The target is a CBS domain-containing protein from Pseudoalteromonas.

Target sequence: MKLSNLMSTPVVTCSPDDTLRVVNDIFKRTQFHHVLVVEQSLLVGVVSDRDIFKALSPNVGKASASKADLATLNKRVSQIMTHSPVCLPVHAQLIDVVKLFNEHIITCVPIVNEQRQPVGIVTWRDIMRLLLERYQSKAGK

Starting minibinder sequence: MKNRSKKRAYKLEKELYKLLKELQKFDGKADRFYREGPKSPEQYRLIRKALEKFQRAMRRFFQALLELLEAEEEEEKEEKQ

Predicted structure:
């Protein structure tokens, strides 16, 4: 089964030099759980909502937030991102993705072209949607 | 040999429903966090705990899926022999 049928598009990206404020705002405005980090059109990292939860002070949204609390928003993506993330080419198959999810503690697999430019993401939600469709079509048999 | 894939499919279905349950819990907490911002250290702890439970359910789900796919491949090879 081709990954192009499974993967999510469009891909949301940021720069390694962006602040966590930028990424936090992306998650606030969208329902995406991952942002790909791109430098000169090339995939260099990934940031997840878990990475943000670990990196930001819990006091950031409060009137009592200290300067130290607010400074956590100024951290750079490169300081917290997963460097050189596990990825797959466009022609990879479902089992290849499943092996990566089983072998690594990850929640997404970026999909890259031959120039290592990101063209999509396969998430656990994409796989779950596929399986729900597959098993619903087999219900009652 | 179809019994092997059938057993694996049943296990996969059970793990999928457990994963969906944990996903709904995590998505609800994450959505509120991003709409309203962080409110307290307790909210951070609860969302991290929900994330950990979700990740464990996800590992069990993907292990079950891998086992099903491997069993299907083995059954295909045996049918050709």
């Amino acid at each position: 089964m081709k990954l192009s049928n499974l993967m999510s598009t469009p891909v949301v990206t940021c720069s390694p030099d962006d602040t966590l404020r930028v990424v936090n705002d992306i998650f606030k405005r969208t329902q995406f759980h991952h942002v790909l980090v791109v430098e000169q059109s090339l995939l260099v990292g990934v940031v997840s909502d878990r990475d943000i939860f670990k990196a930001l002070s819990p006091n950031v949204g409060k009137a009592s937030a200290s300067k130290a609390d607010l400074a956590t928003l100024n951290k750079r993506v490169s300081q917290i991102m997963t460097h050189s993330p596990v990825c797959l080419p466009v022609h990879a198959q479902l089992i290849d993705v499943v092996k990566l999810f089983n072998e690594h503690i990850i929640t997404c697999v970026p999909i890259v072209n031959e120039q290592r430019q990101p063209v999509g993401i396969v998430t656990w939600r994409d796989i779950m949607r596929l399986l729900l469709e597959r098993y619903q079509s087999k219900a009652g048999k | 040999m179809k019994n092997r894939s059938k057993k694996r499919a049943y296990k996969l279905e059970k793990e999928l429903y457990k994963l969906l349950k944990e996903l709904q819990k995590f998505d609800g907490k994450a959505d509120r966090f991003y709409r309203e911002g962080p409110k307290s250290p307790e909210q951070y702890r609860l969302i991290r705990k929900a994330l950990e439970k979700f990740q464990r359910a996800m590992r069990r789900f993907f292990q079950a899926l891998l086992e099903l796919l491997e069993a299907e491949e083995e059954e295909e090879k045996e049918e050709k022999q």

Every structure here, and every gain, loss or lack of change in binding, is computed rather than measured.

## Trial 1

Suppose the starting binder, our first working design, takes R59->H/F61->Y/L65->Q. Would that be an upgrade for binding? No, a predicted downgrade. Two hydrophobic side chains on the binder's second helix become more polar, but neither version has a reliable placement on the target, so contacts cannot explain the loss.

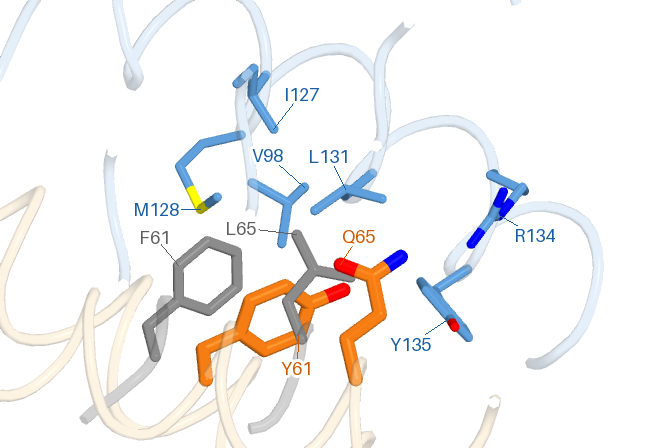
F61->Y/L65->Q near target V98, M128 and L131, with old side chains gray, new ones orange and target residues blue. Here and below, any dashes link polar atoms that lie close in one sampled model; the description keeps to bonds found in a majority of the models.

## Trial 2

Is R59->Q predicted to strengthen or weaken binding? Neither; predicted binding stays about the same. The swap removes a positive charge, and the glutamine only grazes target N102 and I105, probably too lightly to matter. It is not kept.

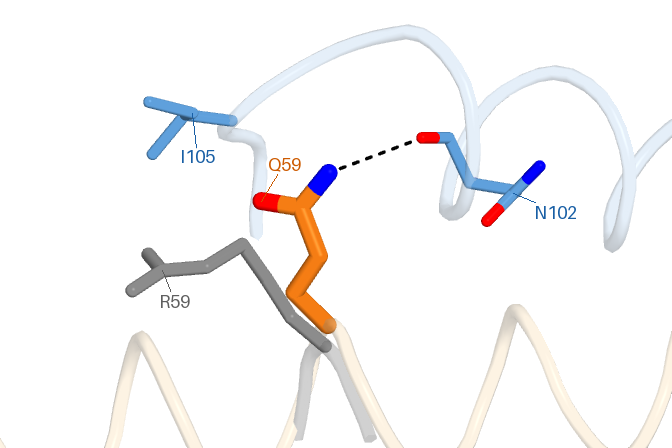
R59->Q beside target N102 and I105.

## Trial 3

What is the binding outcome of L19->Y/D27->T? Predicted binding is impaired. The binder's first helix gains a ring and loses a negative charge. With no dependable model of either complex, the cause is unclear. Both swaps are dropped.

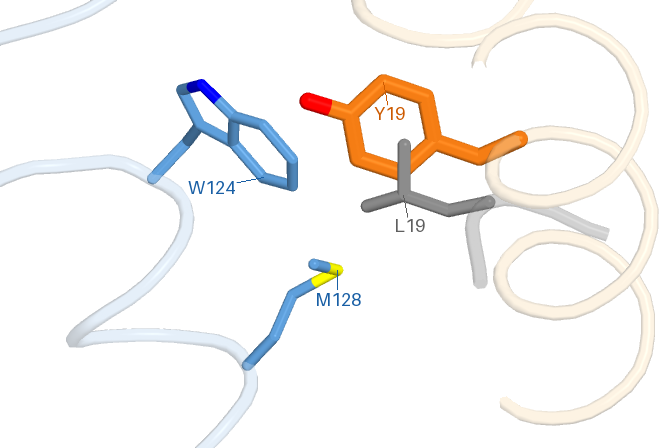
L19->Y beside target W124 and M128.

## Trial 4

Would swapping in P41->I be an upgrade? No, the prediction is more of a wash. Isoleucine lifts proline's backbone constraint in the second helix, but the binder's placement stays uncertain, and the working design keeps proline.

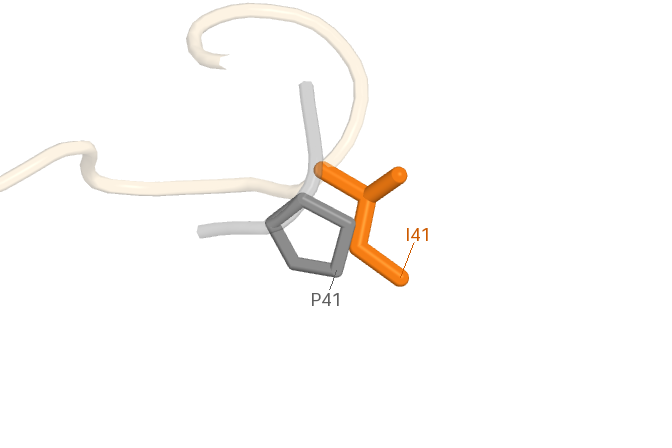
P41->I, with the old binder laid onto the new pose and no target residue close enough to draw.

## Trial 5

Is A9->L/I47->F/F61->V expected to strengthen or weaken binding? Neither; it comes out about the same. Binder L9 rests against target Y135, F47 against target F53, and V61 against target M128. These are plausible hydrophobic pairings, yet they bring no clear gain and are not carried forward.

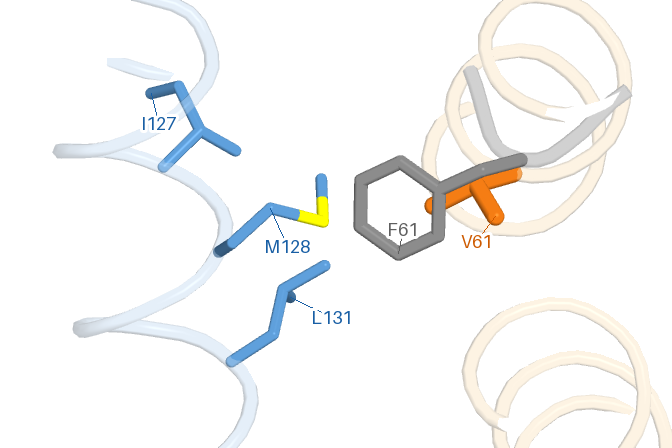
F61->V near target I127, M128 and L131.

## Trial 6

How does binding fare with L16->F/F33->L/Y44->V? It is predicted to be essentially unchanged. One aromatic ring is added and two are removed without giving the binder a well-defined seat. The starting sequence remains the working design.

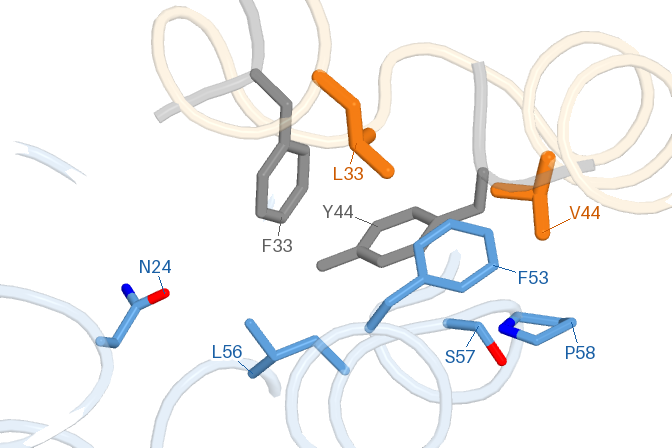
F33->L/Y44->V near target F53, L56 and P58.

## Trial 7

Suppose I47->L goes in. Is that an upgrade? No, a predicted wash. Leucine has the same size as isoleucine with different branching, and there are no trustworthy contacts to compare. Isoleucine stays.

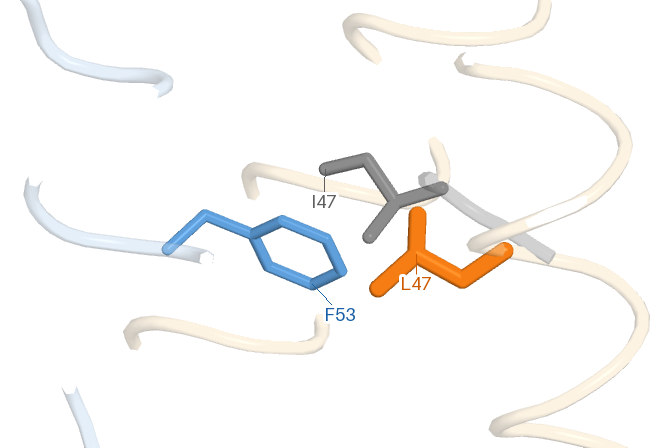
I47->L beside target F53.

## Trial 8

Is L65->Y predicted to strengthen or weaken binding? It is predicted to strengthen it. The leucine version has no reliable placement, whereas the tyrosine settles against target V98, I127 and L131. Its broad ring probably covers this hydrophobic patch well enough to anchor the second helix. This variant becomes the working design.

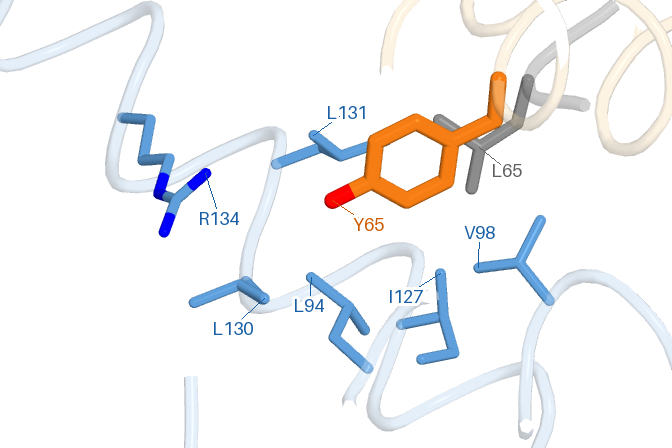
L65->Y among target V98, I127 and L131.

## Trial 9

What does Y17->L/Q24->Y/Y34->M do to binding? It greatly improves predicted binding. Along the binder's first helix, position 17 shifts from target L132 to Y135. Position 24, previously without a steady partner, takes over L132 with its new ring. Where binder Y34 meets only target F53, the flexible methionine also reaches D49 and R50.

Elsewhere, binder D27 meets target W124, and binder P38 gains a backbone hydrogen bond to target K62. Less favorably, binder D31 approaches the like-charged target D49, binder L16 and L19 leave target M128, and L16 also leaves L132. Broader coverage may explain the gain, though no single swap can be credited. All three are kept.

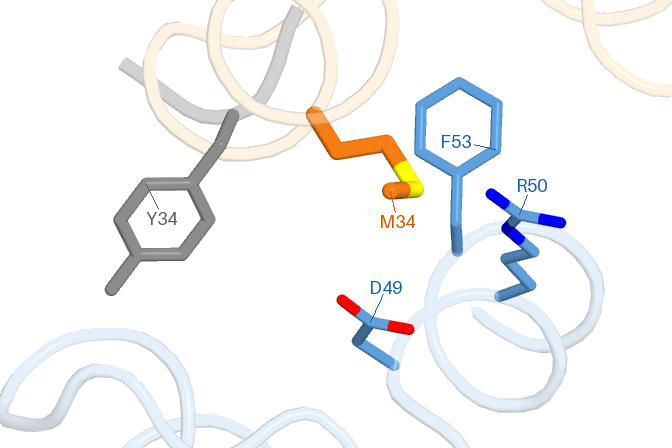
Y34->M near target D49, R50 and F53, with the old binder laid onto the new pose.

## Trial 10

Would L20->V/M34->D/I47->V be an upgrade? No, a large predicted downgrade. In the working design, L20 lies against target M128 and L132, while M34 and I47 share target F53. The variant has no dependable placement. The valines may be too short, and the aspartate may repel target D49. None is kept.

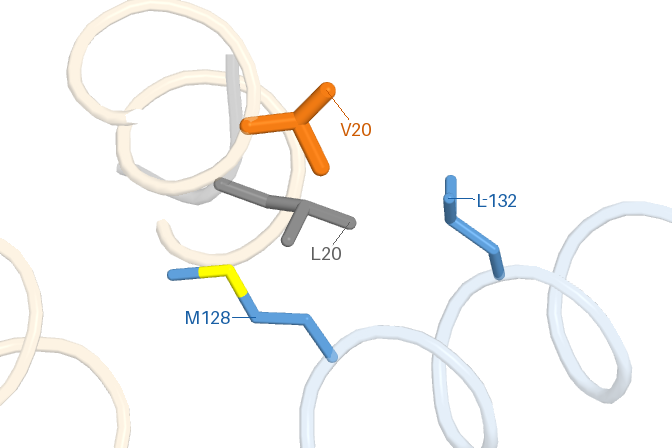
L20->V near target M128 and L132, with the variant laid onto the earlier design's pose.

## Trial 11

Is R35->Y/F62->H/Y65->M predicted to strengthen or weaken binding? To weaken it sharply. Beforehand, binder R35 has a backbone hydrogen bond to target K28, F62 presses on target F101, W124 and I127, and Y65 covers its hydrophobic patch. Afterward, the placement is uncertain. Losing two large rings from the second helix is a likely cause, and the swaps are discarded.

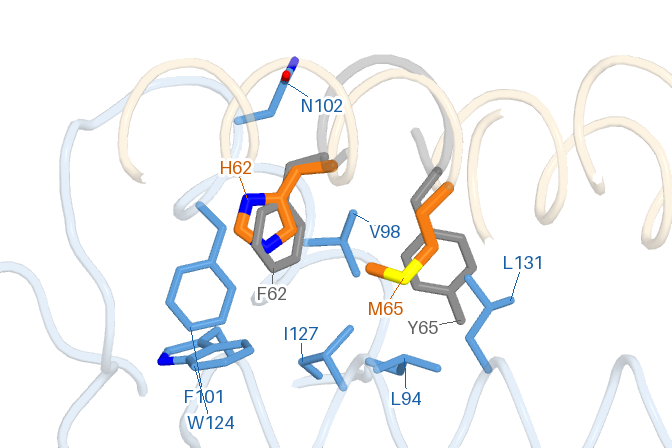
F62->H/Y65->M among target V98, F101, W124 and I127.

## Trial 12

What is the binding outcome of L17->Q? Predicted binding is severely impaired. Leucine lies against target Y135, and with glutamine the binder no longer docks convincingly. This lone swap suggests that a nonpolar partner for that ring matters a great deal. Leucine stays.

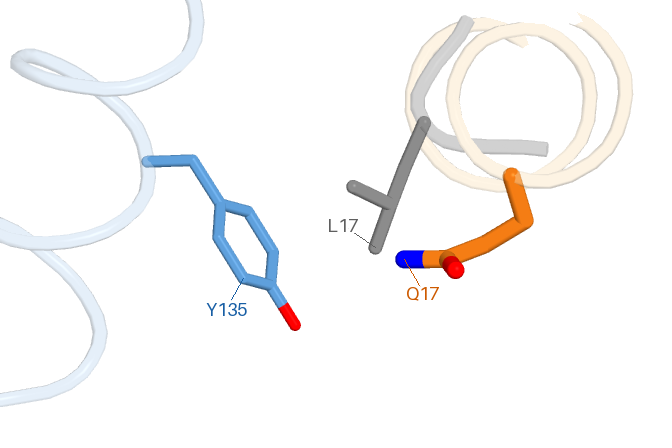
L17->Q near target Y135, with the variant laid onto the earlier design's pose.

## Trial 13

Suppose the binder takes L16->I/R48->D/E72->R. Is that an upgrade? No, a predicted downgrade. Positions 16 and 48 loosen their contacts with target L131 and K54, respectively. Position 72 trades a salt bridge to target R134 for a probably repulsive approach to target K138. Binder Q63 gains a hydrogen bond to target N102, but binder P38 loses target P58 and K62. The working design stands.

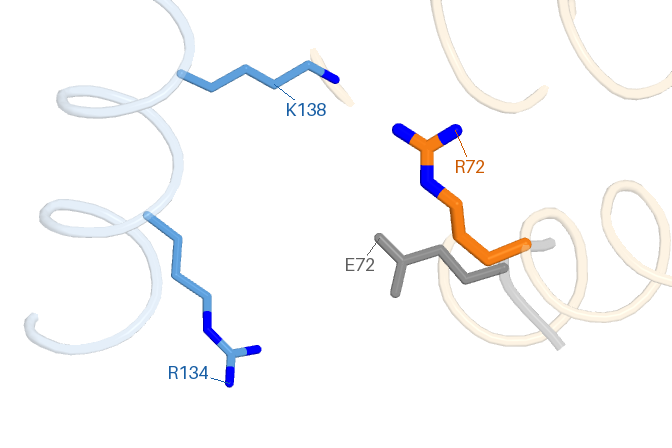
E72->R beside target R134 and K138.

## Trial 14

Is F54->A/F62->Y/E72->Y expected to strengthen or weaken binding? To weaken it greatly. Alanine gives up the contacts of binder F54 with target R50 and W124. Position 62 keeps target F101 but exchanges W124 and I127 for V98 and N102. Position 72 replaces its salt bridge with a hydrogen bond to target K138.

Binder L16, Y65 and L66 each lose a hydrophobic contact, although Q63 bonds to target N102. Uncovering target W124 may contribute to the loss. The swaps are dropped.

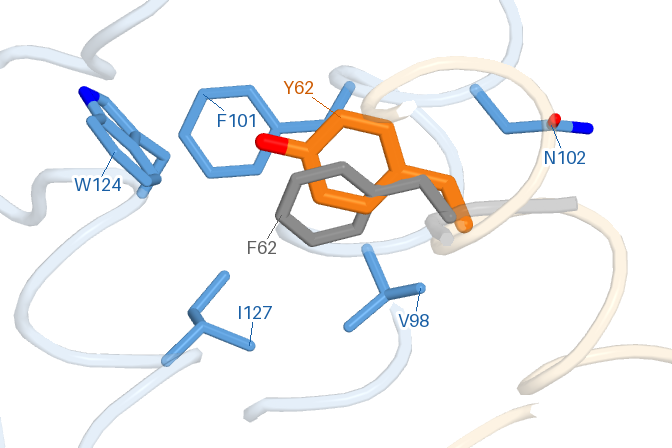
F62->Y among target V98, F101, N102 and W124.

## Trial 15

How does binding fare with A30->I? Predicted binding improves. Alanine has no steady partner, while the larger isoleucine just reaches target R50. So light a touch does not fully explain the gain. The swap joins the working design.

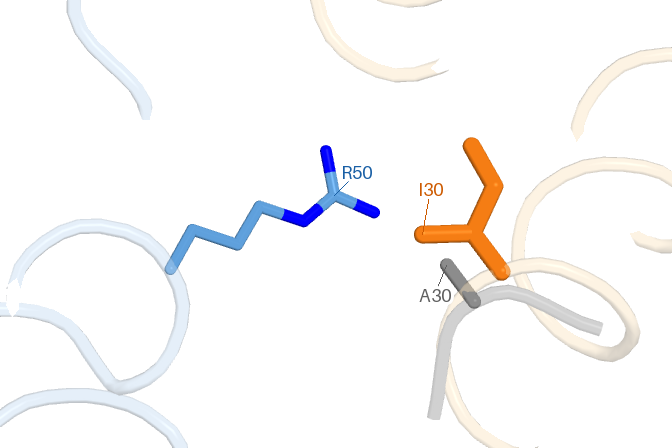
A30->I beside target R50.

## Trial 16

Would D31->E/L51->E be an upgrade? Yes, a predicted upgrade. Position 31 leaves the like-charged target D49 and brushes H33. Position 51 trades packing against target R50 and F53 for a salt bridge to K54.

Binder Y24 adds target W124 and M128, and I30 sits more firmly on target R50, while binder P38, Y44 and R48 each lose a contact. Better charge matching is a plausible reason, though the two effects cannot be separated. Both swaps are carried forward.

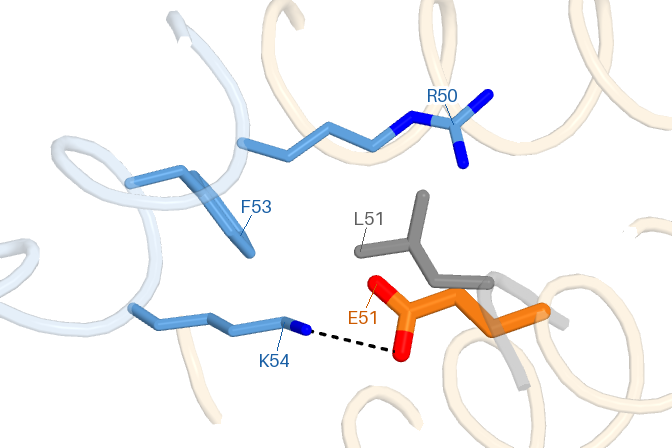
L51->E near target R50, F53 and K54.

## Trial 17

Is E13->R/F61->L/F62->Y predicted to strengthen or weaken binding? To weaken it substantially. Reversing the charge at position 13 breaks salt bridges to target R134 and K138, leaving arginine against Y135. Position 61 keeps target M128 but loses L131, and position 62 again loses target W124. Other contacts shift both ways, apparently without making up the difference. None of the swaps is kept.

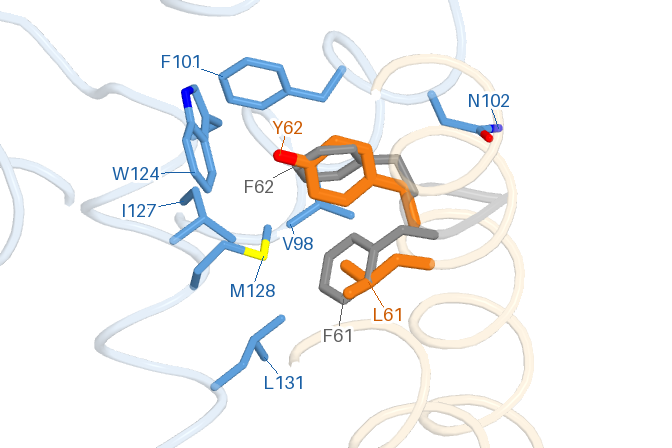
F61->L/F62->Y among target F101, W124, M128 and L131.

## Trial 18

What does E31->L/F61->L/E72->A do to binding? It badly impairs predicted binding. Binder E31 only skims target H33, but F61 covers target M128 and L131, and E72 pairs with target R134. The variant cannot be placed reliably, so blaming the lost ring and salt bridge is only an inference. The working design stands.

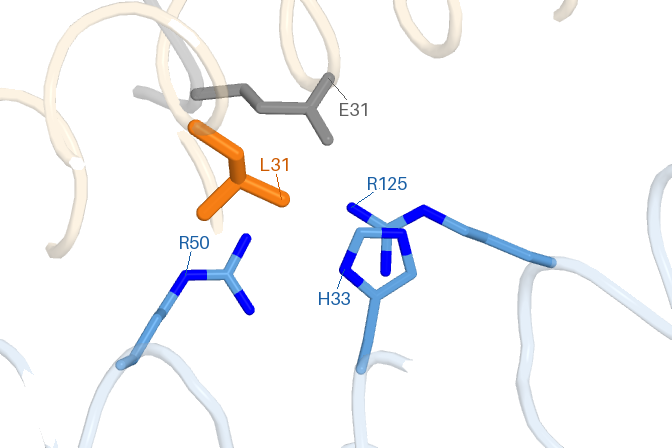
E31->L near target H33, R50 and R125.

## Trial 19

Suppose E13->M goes in. Would that be an upgrade? No, the prediction is more of a wash. Salt bridges to target R134 and K138 give way to packing against L131, R134 and Y135, which may roughly compensate. Glutamate stays.

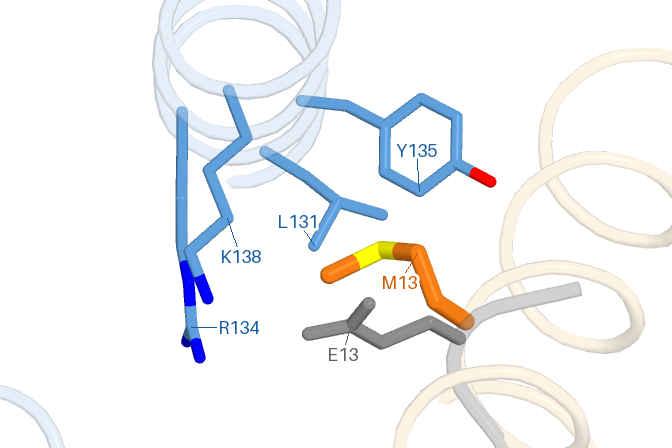
E13->M near target L131, R134, Y135 and K138.

## What the target wants

The best design is the one from trial 16, predicted to bind far better than the start through a confidently modelled interface. It carries Y17->L/Q24->Y/A30->I/D31->E/Y34->M/L51->E/L65->Y.

Final sequence: MKNRSKKRAYKLEKELLKLLKELYKFDGKIERFMREGPKSPEQYRLIRKAEEKFQRAMRRFFQAYLELLEAEEEEEKEEKQ

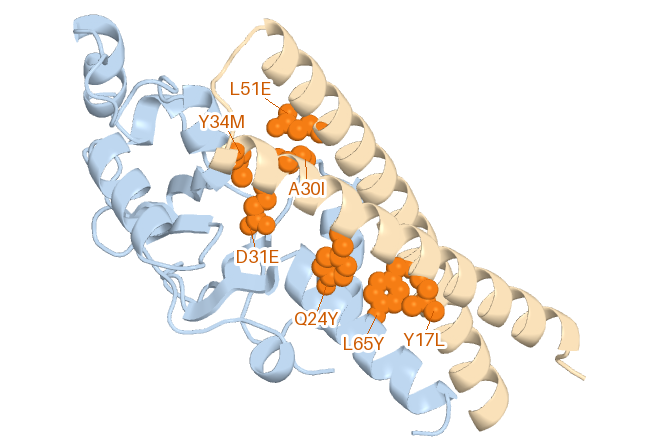
The final complex, with the target pale blue, the binder pale orange and side chains that differ from the start as orange spheres.

The predictions favor large hydrophobic side chains over the target surface formed by V98, F101, W124, I127, M128, L131 and L132. The binder's second helix supplies F54, M58, F61, F62, Y65, L66 and L69, and its first adds L20, L23 and Y24. Binder M34 and I47 cover target F53. Single swaps give the clearest support to tyrosine at 65, leucine at 17 against target Y135, and isoleucine at 30 beside target R50.

Around this core, the predictions favor acidic side chains facing basic ones: binder D27 with target R50 and R125, E51 with target K54, and E72 with target R134. Binder position 13 accepts either glutamate or methionine.

They disfavor glutamine at binder position 17. Combined swaps also suggest, less certainly, avoiding positive charge near target R134 and K138, aspartate close to target D49, smaller side chains in the core, and more polar rings in place of binder F62.